Researcher: The surface this nanobody covers is mostly helical, with some strand and loop, and mixes hydrophobic side chains with charged ones. It belongs to a plasmid stabilization system protein from Burkholderiales.

The target sequence, possibly a single domain, is: MKTVFLDPVRQDLQDFRRYVINKFGGTAWKATRDKIADAVADIEASPRKGATPPELVDFRMTGYYEVVSGTNRIIYKVDDDTIYVHLVVDTRSDLEDILARRLFRI

The starting nanobody is: QWQLVESGGGLVQAGGSLRLSCTASGFTISDLIMGWYRQTAGNEREWVALILGGGITKYADSVKGRFTISRDNAKNTVYLQMNSLKPEDTAVYYCAALDFSTGRSSWGQGTPVTVSS

Co-folded model of the target and the binder:
């Protein structure tokens, strides 16, 4: 299995890294990054054991899985031997608001 | 090539109504996330309304109860019905599309709306 972070997600992670470092320091970011990496490794070991994100089902966006890593939801899809990460968002975030804000990316 | 074209903007008195249209070409909107956004001079673009698959809609608090987003898949068009317009609704209104499965997005060029007191 290999994991691909879609371009919008890579941009989200750079913004998140900047926020965490500025507010909490580099040690906090390293811990967050390591937790995300561990969650990705767990997904690669058992890709279809992730939960179904109920908001996306309500939006008729099916075939997605999620796992929780610390305070983050990792939302992904599996296609053959590749895991595509579509979102990495705070567990307390309103997903509809996040989707609306995603369109601001240039 | 993805293109979105907004229309229906103009000058209207406060309390009046306008219906904006956004027609897509080069792609089909039926399974996409579609949204309306607006921008006033000197400010950041602000989200107004969103329509998702399954017909789920969400609105900014400032427009709830006054604005309605809808979709006509046969015409490949998204609408924004704007009622009870206020001077603070004056802005350039933009339509946007997002394919969540690929991350691809597109924006229209905008249609100006002016609400006079």
């Amino acid at each position: 299995m290999k994991t691909v972070f879609l371009d919008p997600v890579r941009q989200d992670l750079q913004d998140f890294r900047r926020y965490v470092i500025n507010k909490f320091g580099g040690t906090a970011w390293k811990a967050t990054r390591d937790k995300i990496a561990d969650a990705v490794a767990d997904i690669e070991a058992s890709p279809r054991k992730g939960a179904t994100p109920p908001e996306l089902v309500d939006f008729r966006m099916t075939g997605y899985y999620e796992v929780v890593s610390g305070t983050n939801r990792i939302i992904y899809k599996v296609d053959d031997d590749t895991i595509y990460v579509h979102l990495v968002v705070d567990t307390r975030s309103d997903l509809e608001d996040i989707l609306a804000r995603r369109l601001f990316r240039i | 090539q993805w293109q979105l074209v907004e229309s229906g903007g103009g000058l209207v008195q406060a309390g009046g109504s306008l219906r904006l249209s956004c027609t897509a070409s080069g792609f089909t909107i039926s399974d996409l996330i579609m949204g309306w956004y607006r921008q006033t001079a000197g400010n950041e673009r602000e989200w107004v309304a969103l329509i998702l698959g399954g017909g789920i809609t969400k609105y900014a608090d400032s427009v709830k109860g006054r604005f309605t987003i809808s979709r006509d898949n046969a015409k490949n068009t998204v609408y924004l019905q704007m009622n009870s317009l206020k001077p603070e609704d004056t802005a350039v209104y933009y339509c946007a599309a997002l394919d969540f499965s690929t991350g691809r997005s597109s924006w229209g060029q905008g249609t100006p709306v002016t609400v006079s007191s």

Modeller: Every structure and binding effect discussed here is computed, and none is measured in a laboratory. Numbering runs sequentially along each chain, without an antibody scheme. Each variant is compared with the incumbent, the best design so far.

Researcher: Hypothetically, would p.Ser101Pro make this nanobody worse at binding the target or better?

Modeller: Worse, by prediction. Ser101 in CDR3 only grazes target Leu6, Tyr64 and His86, and the proline variant has no reliable placement. Proline restricts the backbone and removes an amide hydrogen, which may disturb the loop. Serine stays.

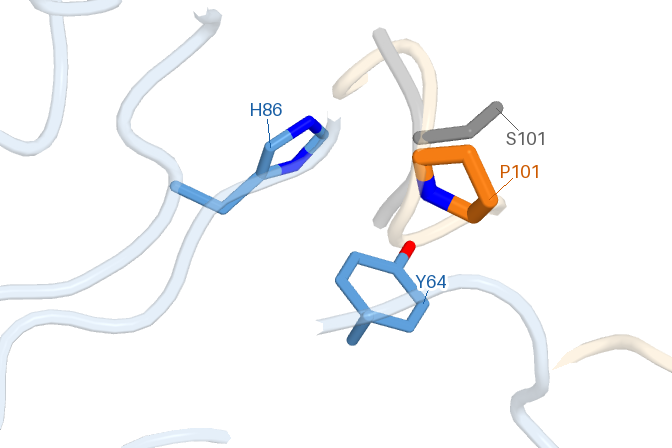
The p.Ser101Pro replacement, with the old side chain gray, the new one orange, and target Tyr64 and His86 blue. In every panel, a dashed line is a polar contact in that particular model; the text follows the consensus of the predictions, so the two can differ.

Researcher: How does p.Leu32Phe alter the way the binder recognises the target?

Modeller: Predicted recognition worsens. Leu32 in CDR1 has no consistent target contact, and the variant's binding position is uncertain, so contacts do not explain the loss.

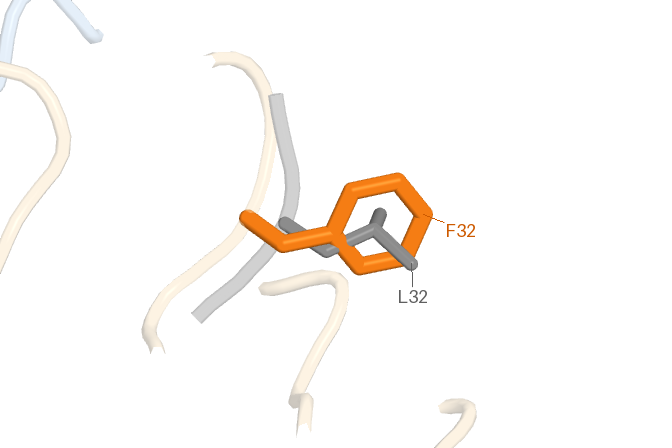
The p.Leu32Phe replacement, with no target residue close enough to be drawn.

Researcher: If p.Leu50Val were the only difference from the incumbent, would binding remain the same?

Modeller: No, it is predicted to increase. Either side chain at this CDR2 position rests against target Ala100. With valine, binder Leu52 and Ile56 also reach target Glu96, and binder Ala96 meets target Leu103, although binder Trp47 loses target Ala100. The shorter side chain may let its neighbours settle closer. This variant becomes the incumbent.

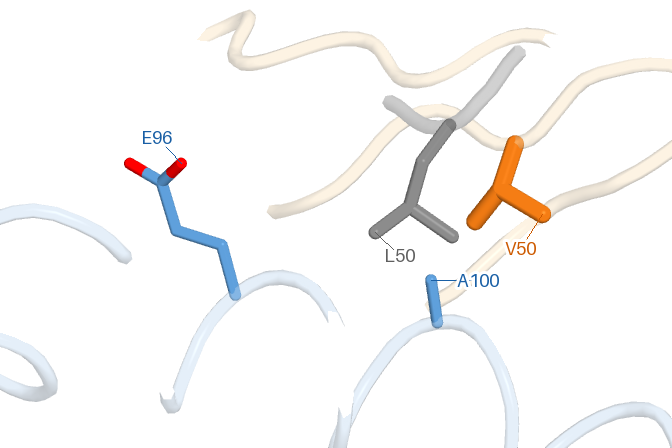
The p.Leu50Val replacement beside target Glu96 and Ala100.

Researcher: After p.Ile33Trp, does the nanobody bind more or less avidly?

Modeller: Far less avidly, the prediction suggests. Ile33 in CDR1 lies against target Leu99 and Leu103, whereas tryptophan yields no dependable complex. Its large ring probably cannot fit where isoleucine meets the helix.

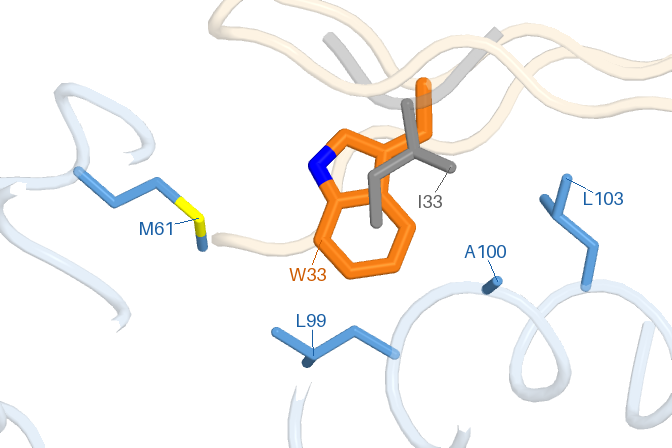
The p.Ile33Trp replacement with target Met61, Leu99, Ala100 and Leu103.

Researcher: Were the binder to carry p.Leu52Val, how would it fare relative to the incumbent?

Modeller: Likely far worse, as modelled. Leu52 in CDR2 contacts target Phe59 and Glu96, and the variant cannot be placed with confidence. Valine may be too short to span those residues. The same replacement that helps at position 50 is costly two residues along.

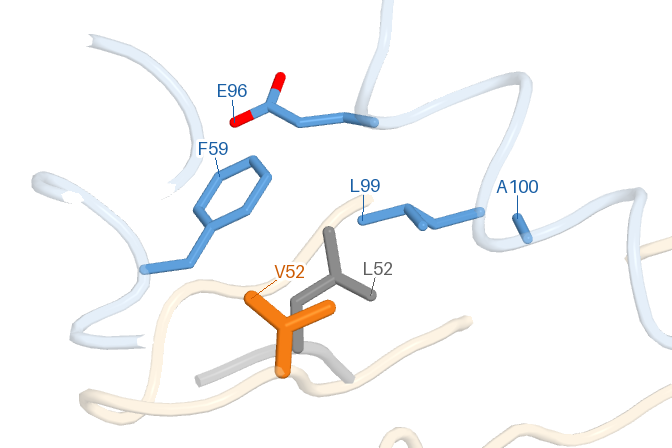
The p.Leu52Val replacement with target Phe59, Glu96, Leu99 and Ala100.

Researcher: Would p.Gly54Asp make binding worse or better?

Modeller: Much worse, by prediction. Gly54 in CDR2 skims target Asp58, Phe59 and Arg60. No trustworthy arrangement emerges with aspartate, but it could crowd this spot and bring a negative charge close to the target's Asp58.

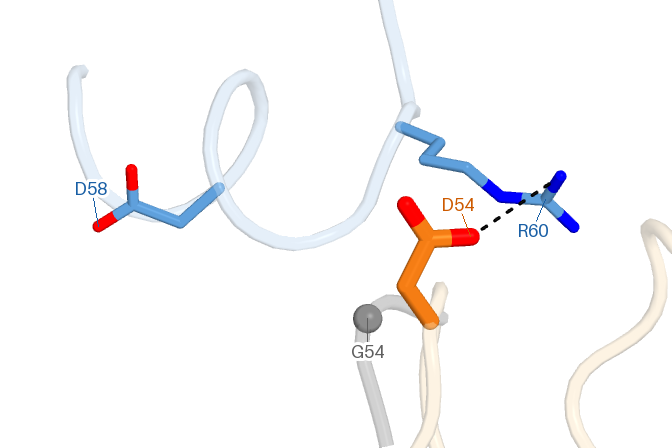
The p.Gly54Asp replacement near target Asp58 and Arg60.

Researcher: With Val50 in the binder, how does p.Ser101Pro alter recognition?

Modeller: Computed recognition worsens again. Serine lightly touches target Tyr64, Lys77 and His86, while proline brushes Leu6, Tyr64 and His86. Such faint contacts explain little, leaving loop shape as a possible cause.

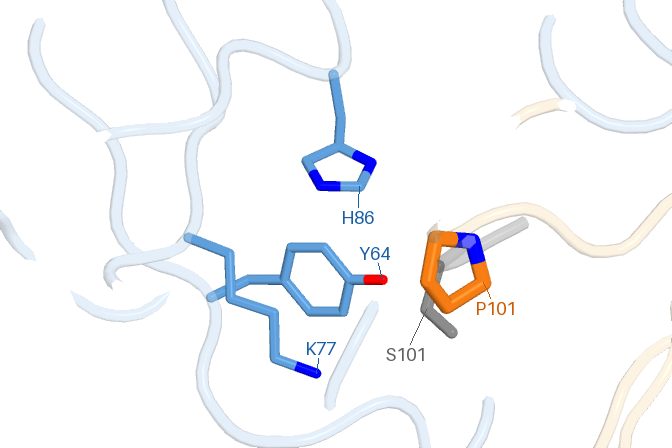
The p.Ser101Pro replacement with target Tyr64, Lys77 and His86.

Researcher: If p.Ser101Val were the only difference, would binding stay the same?

Modeller: No, it is expected to fall sharply. Serine sits at the edge of target Tyr64, Lys77 and His86, and valine's contacts cannot be assigned reliably. Branching next to the backbone may crowd the loop or change its conformation.

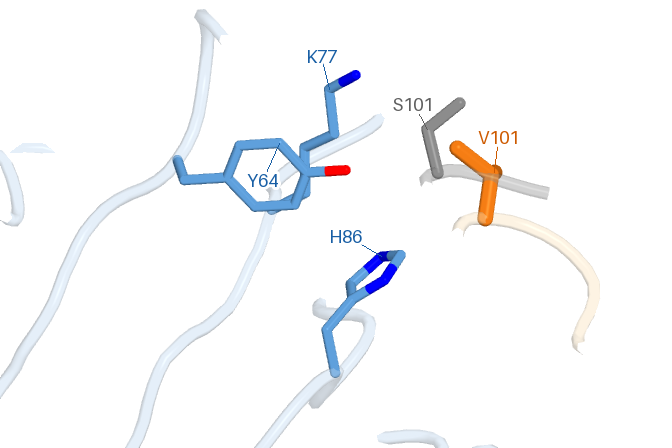
The p.Ser101Val replacement near target Tyr64, Lys77 and His86.

Researcher: After p.Leu98Gln, is the target bound more or less avidly?

Modeller: Less avidly, in the prediction. Leu98 in CDR3 presses against target Arg102 and Leu103, and glutamine keeps only Leu103. Elsewhere, binder Ile33 gains target Met61, and binder Tyr37 and Trp47 engage target Ala100, the tyrosine by a hydrogen bond to its backbone. These gains apparently do not compensate, perhaps because leucine better suits the hydrocarbon part of the arginine and the leucine beside it.

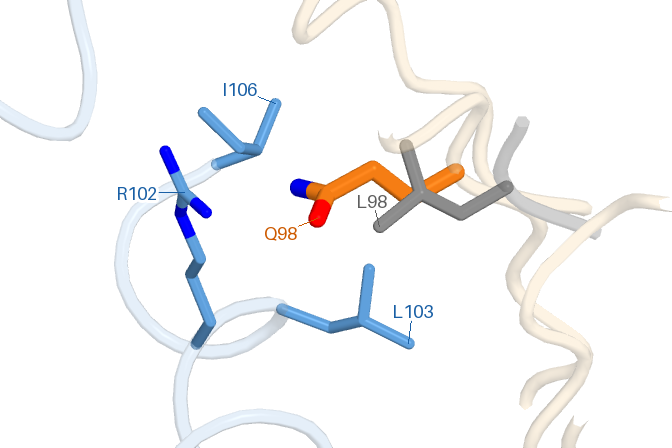
The p.Leu98Gln replacement with target Arg102, Leu103 and Ile106.

Researcher: How would a binder carrying p.Phe100Tyr fare against the target?

Modeller: Likely far worse than the incumbent, by computation. Phe100 in CDR3 nestles among target Met61, Tyr64, His86, Leu87 and Leu99, and its backbone hydrogen-bonds to His86. Tyrosine leaves the complex poorly defined. This largely hydrophobic pocket may offer neither room nor a partner for the added hydroxyl.

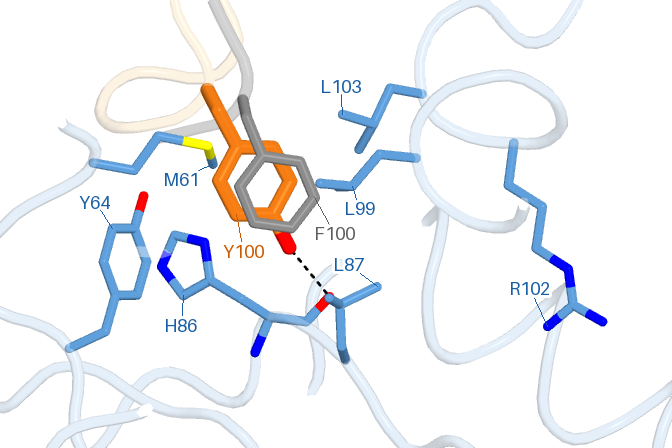
The p.Phe100Tyr replacement among target residues including Met61, Tyr64, His86, Leu87 and Leu99.

Researcher: Hypothetically, would p.Gly35Met make for a worse binder or a better one?

Modeller: A worse one, as predicted. Gly35 in CDR1 scarcely reaches target Leu103, while methionine contacts both Ala100 and Leu103. Binder Tyr37 and Trp47 engage target Ala100, and binder Trp107 gains target Leu103. However, binder Ile33 and Ala96 lose that leucine, and binder Ile56 loses target Glu96. The added bulk seems to shift the fit along the helix.

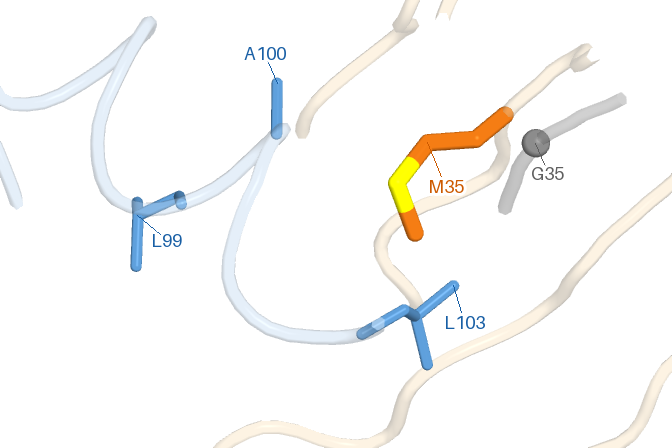
The p.Gly35Met replacement beside target Leu99, Ala100 and Leu103.

Researcher: What does p.Phe100Val do to recognition?

Modeller: Predicted recognition worsens greatly, and no convincing binding position emerges. Valine probably cannot fill the space the ring occupies among target Met61, Tyr64, His86, Leu87 and Leu99. Together with the tyrosine variant, this suggests a pocket closely matched to phenylalanine.

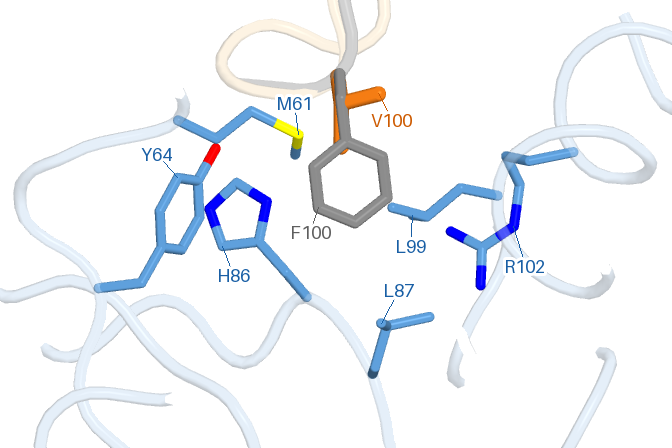
The p.Phe100Val variant laid onto the earlier design's pose, with target Met61, Tyr64, His86, Leu87, Leu99 and Arg102.

Researcher: If only p.Gly53Tyr set a variant apart from the incumbent, would binding remain the same?

Modeller: No, modelled binding decreases. Gly53 in CDR2 grazes target Asp58 and Phe59, whereas tyrosine leans on Met61. Binder Val50 gains target Leu103, and binder Lys58 packs against target Asp97 but loses its salt bridge to Asp94. Accommodating the ring may cost more than the new packing returns.

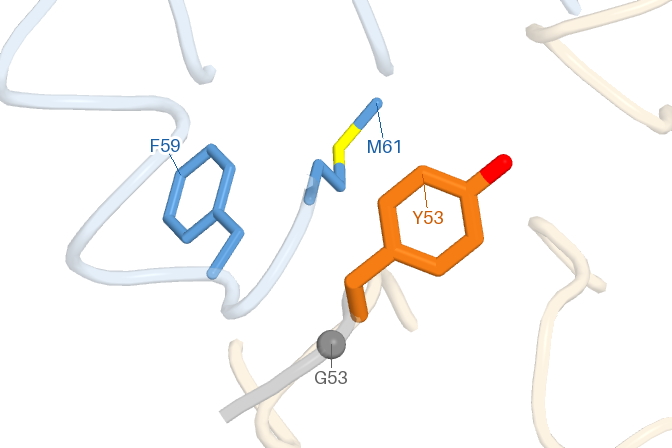
The p.Gly53Tyr replacement near target Phe59 and Met61.

Researcher: After p.Leu98Phe, does the nanobody hold the target more or less avidly?

Modeller: Less avidly, it seems from the prediction. The ring keeps target Leu103 and adds Pro8 and Phe104, but gives up Arg102. Binder Ile33 and Phe100 gain target Met61 and Leu56 respectively, while binder Ala96 loses target Leu103. Both replacements at position 98 forfeit the arginine contact, which suggests that it matters.

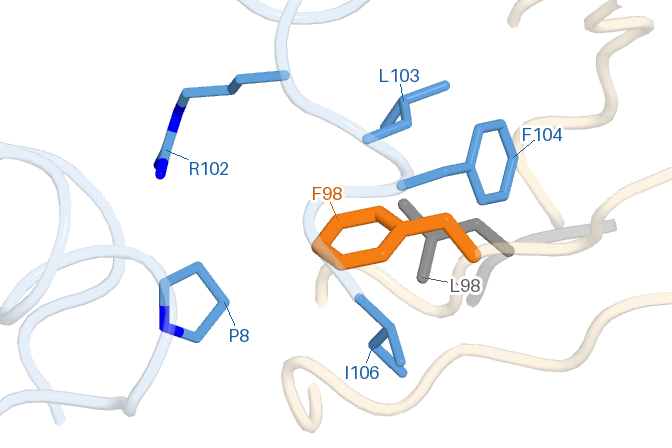
The p.Leu98Phe replacement with target Pro8, Arg102, Leu103, Phe104 and Ile106.

Researcher: Were the binder to carry p.Gly103Glu, how would it compare with the incumbent?

Modeller: Likely better, by prediction. The binder's Gly103 in CDR3 has no lasting target contact, but glutamate lies against target Pro8 and forms a salt bridge with Arg102. Binder Ile33 also gains target Met61. The charge pairing plausibly drives the improvement, and Glu103 joins Val50 in the new incumbent.

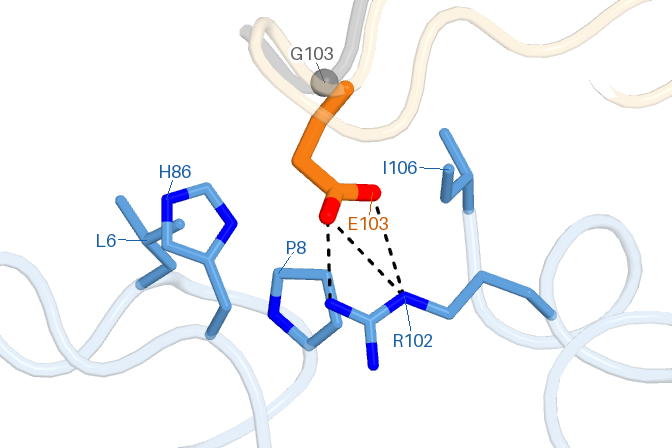
The p.Gly103Glu replacement with target Leu6, Pro8, His86, Arg102 and Ile106.

Researcher: Would p.Ser101Ile make this incumbent worse at binding or better?

Modeller: Far worse, as computed. Serine's glancing contacts with target Tyr64, Lys77 and His86 give way to an uncertain complex. Isoleucine branches next to the backbone, as valine does, supporting the idea that this loop tolerates such bulk poorly here.

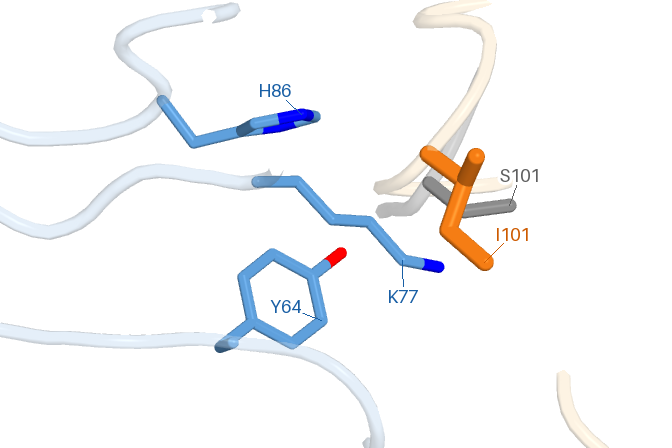
The p.Ser101Ile replacement beside target Tyr64, Lys77 and His86.

Researcher: How does p.Ser101Pro alter recognition now that the binder has Glu103?

Modeller: Predicted recognition still worsens. Proline brushes target Tyr64, Lys77 and His86 just as serine does, and binder Trp107 gains target Ile106. The contacts do not account for the decline, though backbone restriction might.

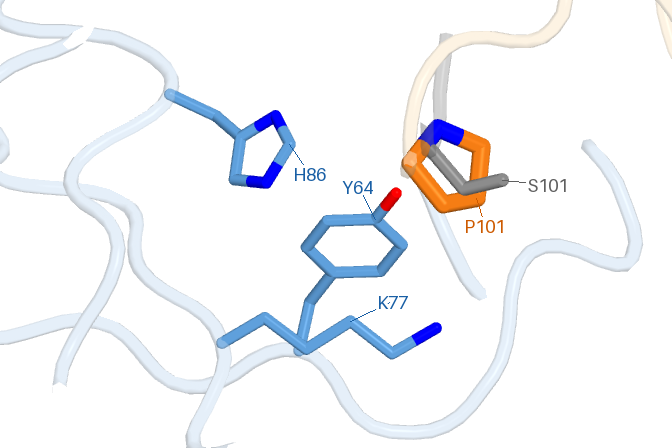
The p.Ser101Pro replacement near target Tyr64, Lys77 and His86.

Researcher: If p.Ser105Gly were the only difference, would binding remain the same?

Modeller: No, it is expected to increase. Both residues at this CDR3 position only skim target Ile106, but with glycine, binder Trp107 settles against that isoleucine and binder Asp31 meets target Arg60. The benefit looks indirect, possibly arising from greater backbone freedom. The replacement is kept.

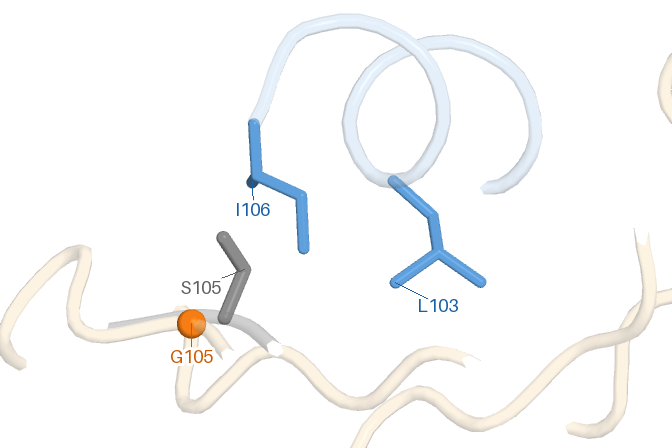
The p.Ser105Gly replacement beside target Leu103 and Ile106.

Researcher: Which design comes out best overall?

Modeller: The one combining p.Leu50Val, p.Gly103Glu and p.Ser105Gly. It is predicted to bind far better than the starting nanobody, with moderate confidence in the modelled interface.

Its sequence is: QWQLVESGGGLVQAGGSLRLSCTASGFTISDLIMGWYRQTAGNEREWVAVILGGGITKYADSVKGRFTISRDNAKNTVYLQMNSLKPEDTAVYYCAALDFSTERGSWGQGTPVTVSS

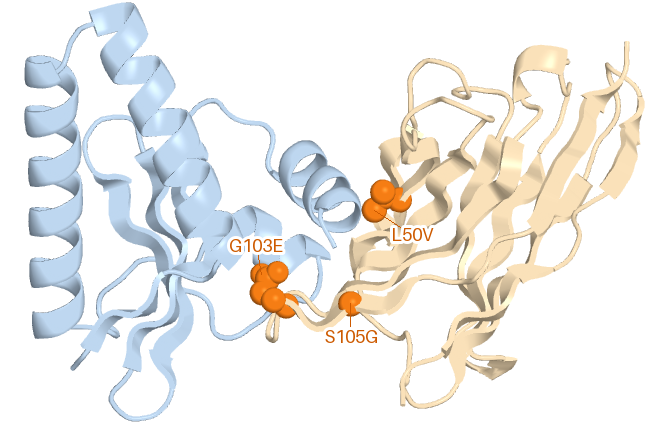
The whole final complex, with the target pale blue, the binder pale orange, and side chains that differ from the start as orange spheres.

Researcher: What does this target want from a binder?

Modeller: The predictions favour a closely fitted hydrophobic centre. Binder Phe100 fills the pocket formed by target Met61, Tyr64, His86, Leu87 and Leu99. Aliphatic side chains of modest size, the binder's Ile33, Val50 and Leu98, cover the target helix from Leu99 to Leu103, while binder Leu52 and Ile56 span target Phe59 and Glu96. The framework aromatics Tyr37 and Trp107 meet target Phe104 and Ile106 respectively.

Around that centre, they favour complementary charges: binder Lys58 against target Asp94, Glu96 and Asp97, and binder Glu103 against target Arg102. They also favour small residues nearby, with glycine at binder positions 35, 53, 54 and 105 and serine at 101.

They disfavour larger rings at binder positions 32 and 33, shortening Leu52, an acid at 54, and proline or branched side chains at 101. Neither glutamine nor phenylalanine matches leucine at 98, and neither tyrosine nor valine matches phenylalanine at 100. Added bulk is best avoided where it makes new contacts at the expense of the existing fit.